# Designing a nanobody against L-rhamnose mutarotase

The target is a bacterial L-rhamnose mutarotase, an enzyme that interconverts the α and β forms of the sugar.

Target sequence: MKQAFVMQLKPGCEAQYRQRHDEIWPDLVVLLKDYGIADYHIYLQPQTLQLFAHCSVPDNFDGAALKQEAVMQRWWHSMSPLMATLPGSHEPLSIPLQPMFCLE

Starting nanobody: QVQLVESGGGLVQAGDSLRLSCAASGRTDSLLWIGWFRQAPGKERERVASIFIDLQYPDYADSVKGRFTISRDNAKRTLYLQMNTLKPEDTAVYYCAAEDYGSNTYWGQGTQVTVSS

Predicted starting complex, target first:
């Protein structure tokens, strides 16, 4: 099934955010694929610095377990200076988007 | 520099409502979020509610969803927390907090909320 969400980049962090993902940790890639995440794309709106993302997850996707994985938490900690996080956390602010249309 | 001053705490009975206020002053035009944390005796400080200002996006802890409402009056530079259907578990010192886009965090002195059974 499809998931879509919006995150917020901080000013001046565009190039570093891109570079961090160009150099994404192999252990993180393995973790995300093990949880069944596929077709994961992130797009930047350069005026607002919103990051629009979507991916596919399996029907039995355990997002709560993924959030507890040490690799995921270390990645979030490393990325947290570049973007908005939940207050008191290193987890990125992630605003879920409602599906409005699907052309098959 | 941002200064945050809370008010509106007090002693109430379970089921009552209470409204907290946070007056913000200083360089408030570059804030990323402003919100409320609380700390009960012997527990860690926890997030209650926040507004990501430019996104106009309120965010709530699961424990308060449907009971608490966060709002802001931009003209008065005042943040509010409307707390309805209060429970003894809501007893805590409530802090106004904010973060700017430079990753600086600001805290108020806190206001006590006590909910008796």

The site is mostly loop, comprising target residues Gln8, Lys10 and Pro11 and much of the stretch from Pro81 to Pro96. Initially, the binder's Trp33, Phe37, Arg47 and Phe52 gather around target Pro87, while CDR3 meets target Lys10 and Pro11. Numbering is sequential along each chain, not by an antibody scheme.

Nothing here is measured: all structures and effects on binding are computed predictions. Each design makes replacements in the template, the best sequence so far.

## CDR2 beside the target's Leu86 and Pro87

Q: Does the S50H design gain or lose affinity?

A: It is predicted to lose a great deal. Binder Ser50 only grazes target Pro87, and with histidine the nanobody cannot be placed reliably. A ring may be too bulky here.

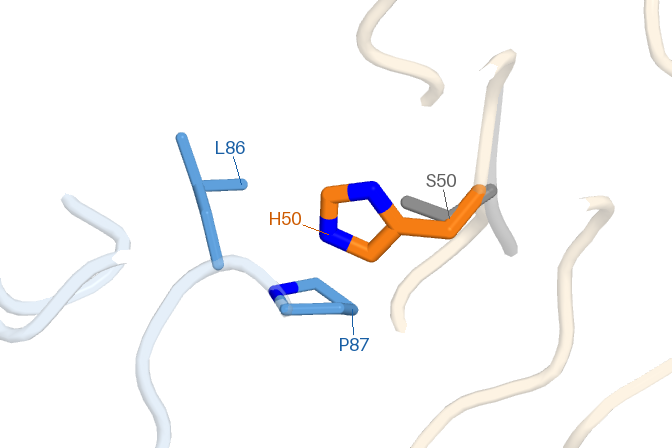
S50H beside target Leu86 and Pro87, with the old side chain gray, the new one orange and target residues blue. Throughout, dashed lines are the polar contacts of just the one model drawn; some don't hold up in repeat predictions, and the text doesn't count them.

Q: For D59I, in which direction does binding move, if any?

A: Upward, by prediction, and this becomes the template. Binder Asp59 brushes target Leu86, whereas isoleucine brushes Pro87 too. A hydrocarbon side chain probably suits these nonpolar neighbours better than a charge that prefers water.

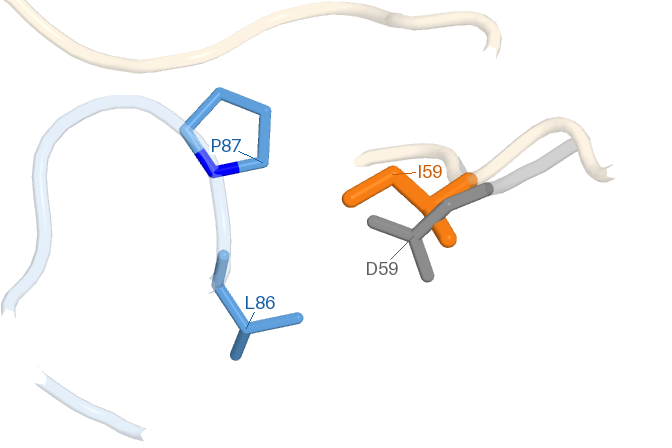
D59I beside target Leu86 and Pro87.

## Contacts with the target's Lys10, Leu93 and Ile95

Q: Our budget covers only designs that improve binding. Does E99Y qualify?

A: It doesn't; predicted binding falls sharply. Glu99 in CDR3 forms a salt bridge with target Lys10. Tyrosine cannot supply that negative charge, which may explain why no dependable complex emerges.

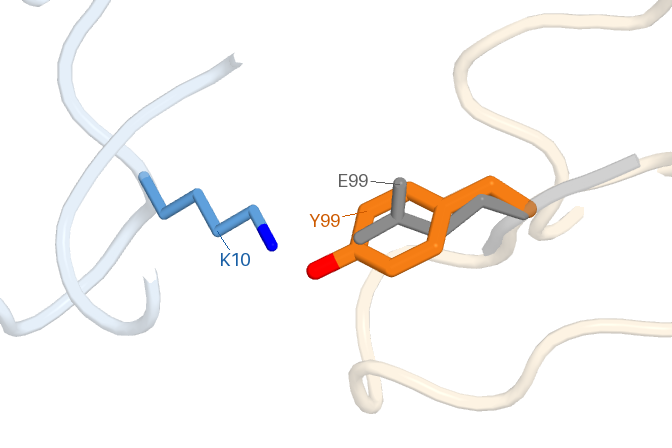
E99Y laid onto the earlier design's pose, with target Lys10.

Q: Does Y57S/S103N gain or lose affinity?

A: It loses heavily in the prediction. In the template, binder Tyr57 rests against target Leu93 and Ile95, and binder Ser103 hydrogen-bonds to target Lys10. The new design has no trustworthy placement. Losing the aromatic ring is a plausible cause, but this pair cannot separate the two replacements.

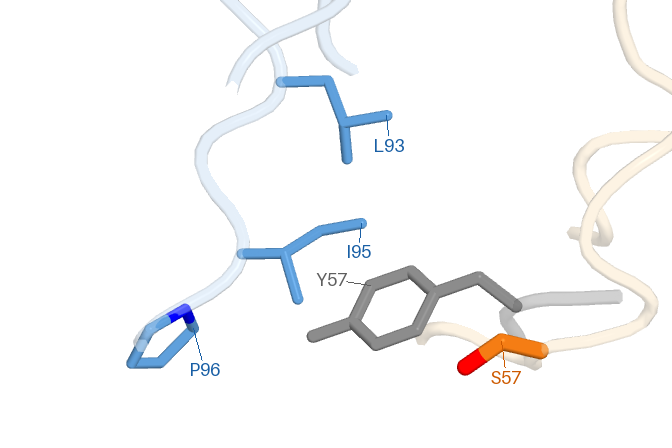
Y57S laid onto the earlier design's pose, with target Leu93, Ile95 and Pro96.

## The target's nonpolar surface from Leu86 to Ile95

Q: Which way, if either, does S50T shift binding?

A: Neither; predicted binding is about the same, and the template keeps serine. With Ile59 present, binder Ser50 sits against target Pro87, and threonine does likewise. Its extra methyl group seems tolerated without adding anything.

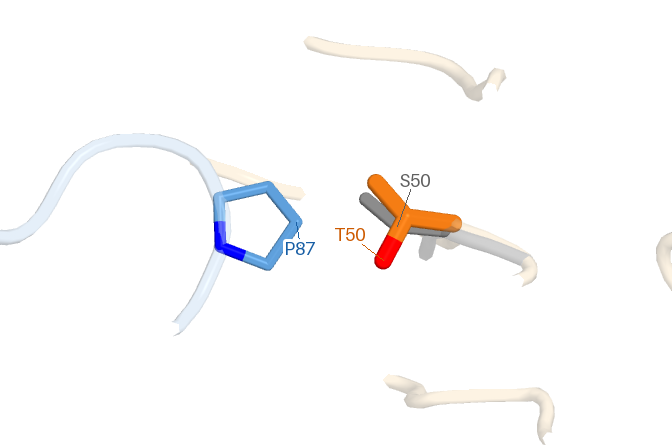
S50T beside target Pro87.

Q: If we pay only for better binding, does Y57W qualify?

A: No, modelled binding goes down. Binder Tyr57 spans target Leu93 and Ile95, but tryptophan keeps only Ile95, and binder Ser50 loses its fit against target Pro87. The larger ring may nudge CDR2 out of place.

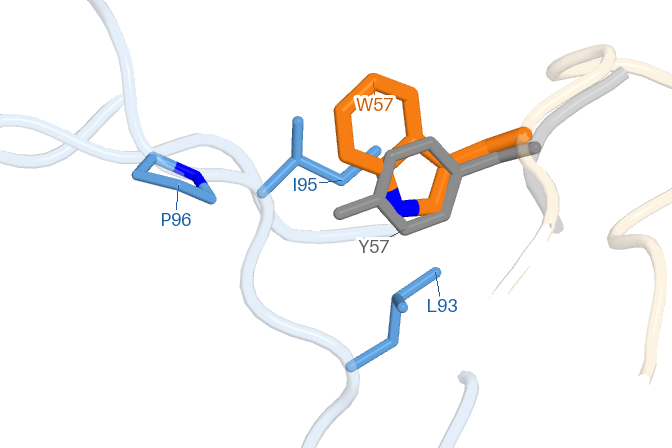
Y57W with target Leu93, Ile95 and Pro96.

Q: Is affinity gained or lost with Y57H?

A: A loss is predicted. Histidine also retains target Ile95 and gives up Leu93. Smaller and more polar than tyrosine, it probably covers this hydrophobic pair less well.

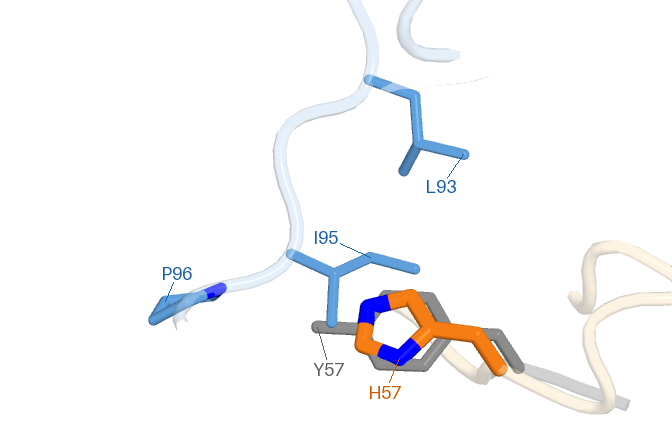
Y57H with target Leu93, Ile95 and Pro96.

Q: In which direction does I59M take binding?

A: Downward, as computed. Binder Ile59 lightly touches target Leu86 and Pro87. Methionine settles more firmly on Leu86 but leaves Pro87, and binder Ser50 also loses its packing there. Both side chains are nonpolar, so shape appears to matter.

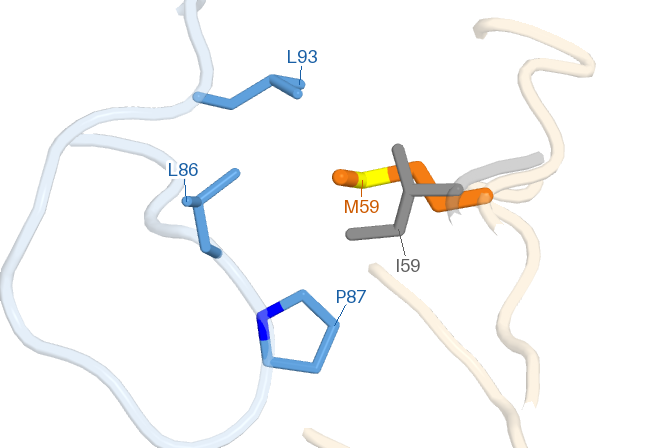
I59M with target Leu86, Pro87 and Leu93.

Q: Does W33F/I59W earn a place in a budget reserved for improvements?

A: It doesn't; expected binding drops steeply. The template's Trp33, in CDR1, lies against target Pro87, with binder Ile59 close by. Shrinking one while enlarging the other leaves the binding arrangement uncertain, and either replacement or both could be responsible.

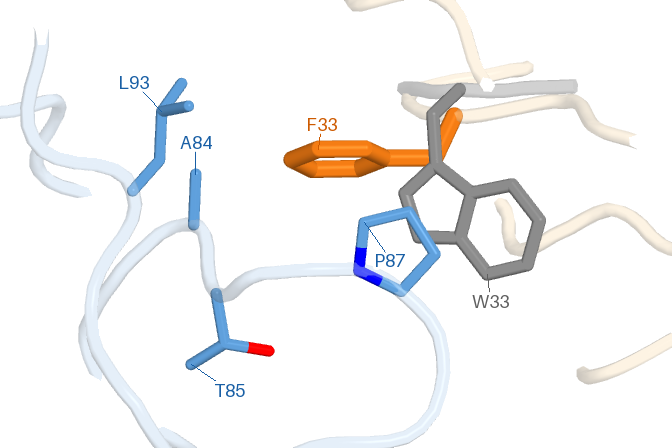
W33F laid onto the earlier design's pose, with target Ala84, Thr85, Pro87 and Leu93.

Q: Does Y57F gain or lose affinity?

A: It loses predicted affinity. Phenylalanine contacts target Leu93 and Ile95 just as tyrosine does, so the contacts do not explain the result. The hydroxyl, the only chemical difference, apparently contributes something.

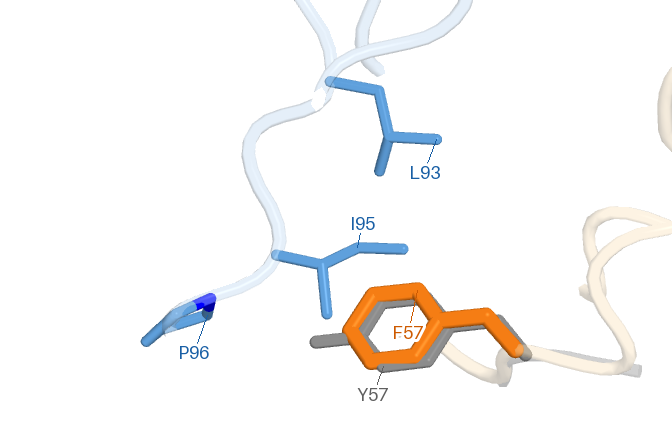
Y57F with target Leu93, Ile95 and Pro96.

Q: For S50A, what is the direction of any change?

A: Upward: modelled binding improves, and Ala50 joins Ile59 in the template. Alanine touches target Pro87 more lightly than serine does, so added contact is not the reason. Perhaps a tight, nonpolar space favors a small residue without a hydroxyl, which would also fit the threonine and histidine results.

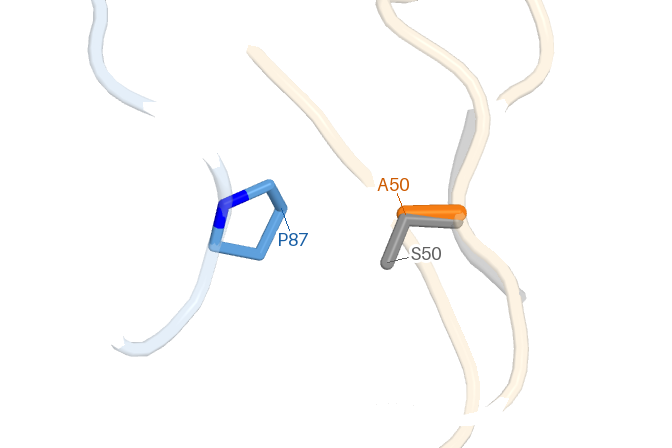
S50A beside target Pro87.

## Around the target's Gln8, Lys10 and Pro81

Q: We can afford only gains in binding. Does P58I/S103N qualify?

A: It does; predicted binding rises, and both replacements enter the template. Binder position 58 has no lasting target contact as proline or isoleucine. Binder Asn103 keeps serine's hydrogen bond to target Lys10, and its longer amide side chain also lies against target Pro81 and hydrogen-bonds to its backbone. Elsewhere, binder Leu55 now meets target Gln8.

These contacts make asparagine an attractive explanation, but removing proline could reshape CDR2, so neither replacement gets sole credit. The result also suggests that Y57S is the likelier problem in Y57S/S103N.

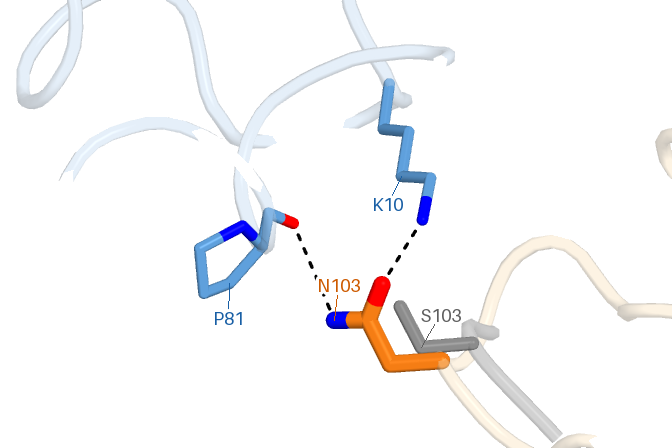
S103N with target Lys10 and Pro81.

Q: Does affinity rise or fall with N103F?

A: It is predicted to fall a long way, and no convincing complex is found. Phenylalanine cannot reproduce the hydrogen bonds from binder Asn103 to target Lys10 and Pro81, and its ring may crowd them.

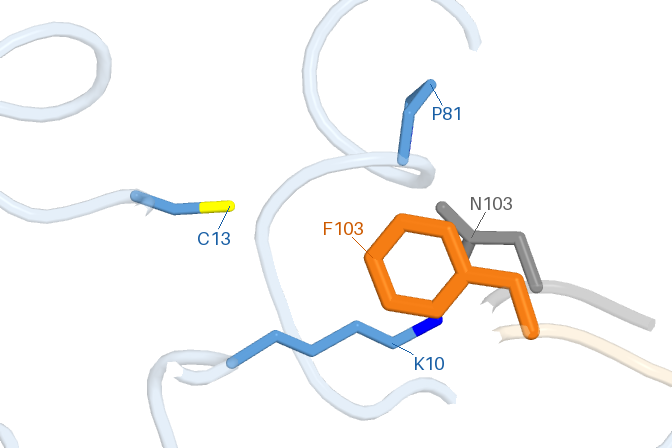
N103F with target Lys10, Cys13 and Pro81.

Q: Which way does binding go with L55R?

A: Steeply downward, in the model. Leu55 in CDR2 leans on target Gln8, whereas arginine lies against target Gln50 instead. The long, charged side chain gains no salt bridge, and its new contact seems a poor substitute.

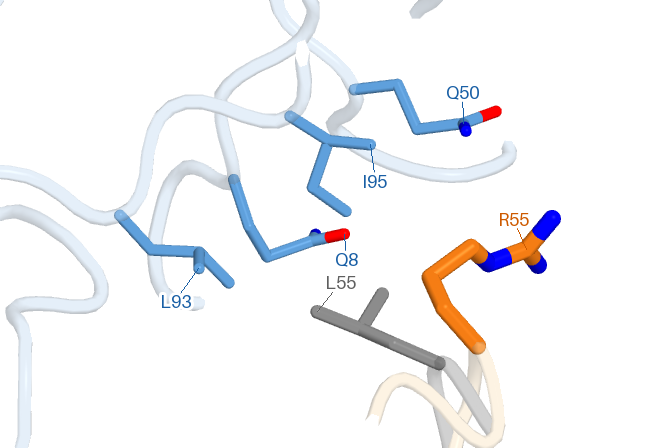
L55R with target Gln8, Gln50, Leu93 and Ile95.

Q: With funds only for improved binding, do we take N103T?

A: We don't; computed binding declines. Threonine still touches target Lys10, but loses asparagine's hydrogen bond to it and its hold on target Pro81. The short, branched side chain probably lacks the reach and geometry.

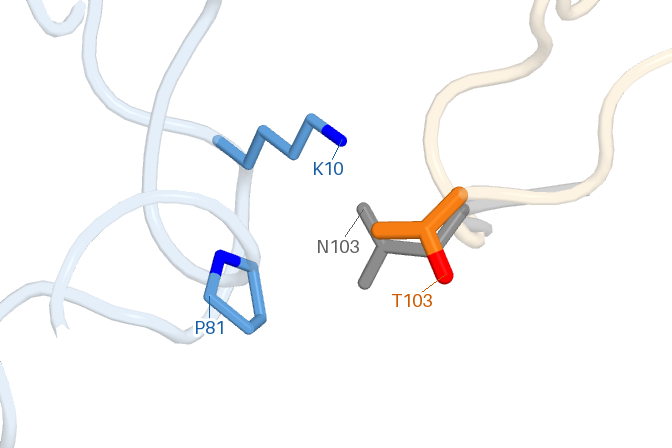
N103T with target Lys10 and Pro81.

Q: Does N103D gain or lose affinity?

A: A large loss is predicted. Aspartate turns the hydrogen bond with target Lys10 into a salt bridge, but the contacts with target Pro81 disappear. Asparagine can donate a hydrogen bond to a backbone carbonyl, whereas aspartate cannot and may repel it. That cost seems to outweigh the charge pairing.

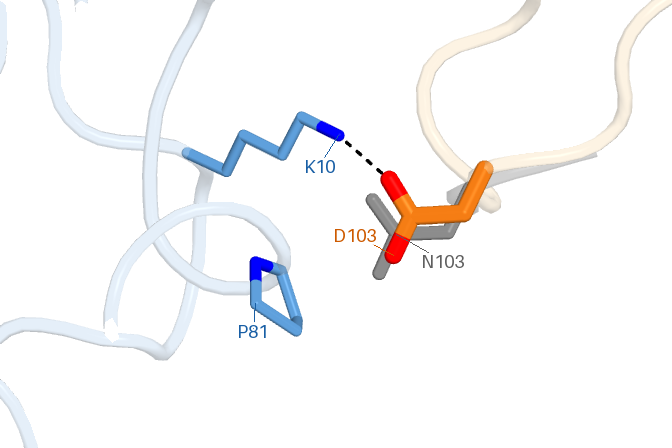
N103D with target Lys10 and Pro81.

## The whole interface

The best design carries S50A/P58I/D59I/S103N. It is predicted to bind far better than the starting nanobody, with a confidently modelled interface.

Final sequence: QVQLVESGGGLVQAGDSLRLSCAASGRTDSLLWIGWFRQAPGKERERVAAIFIDLQYIIYADSVKGRFTISRDNAKRTLYLQMNTLKPEDTAVYYCAAEDYGNNTYWGQGTQVTVSS

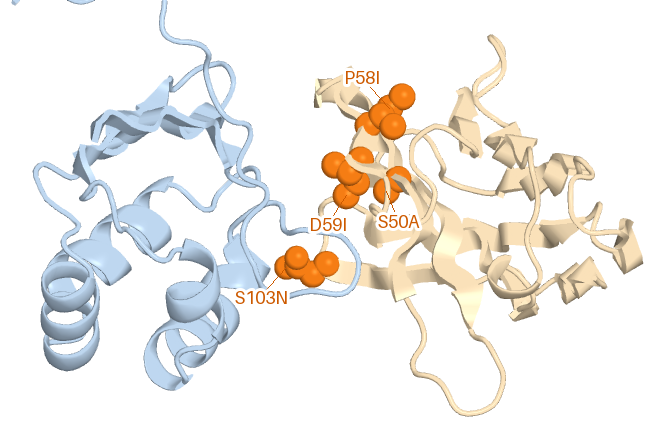
The final complex, with the target pale blue, the binder pale orange and the side chains that differ from the start as orange spheres.

The predictions favor a binder that surrounds target Pro87. The binder's Trp33, Phe37 and Phe52 supply aromatic surfaces, Arg47 hydrogen-bonds to the proline's backbone, and Ala50 and Ile59 both rest against it in the final model. Position 50 does best small and nonpolar, and position 59 with a branched hydrophobic residue.

Around this centre, the favored binder has tyrosine at 57 across target Leu93 and Ile95, and leucine at 55 against target Gln8. Binder Leu32 and Tyr101 cover target Ala84 and Pro11 respectively, though neither is varied here. In CDR3, the predictions favor a negative charge at 99 for target Lys10, and a neutral amide at 103 linking that lysine to the backbone of target Pro81.

They argue against bulk at binder positions 50 and 103, methionine at 59, arginine at 55, other aromatic rings at 57, and trading the backbone hydrogen bond at 103 for a salt bridge.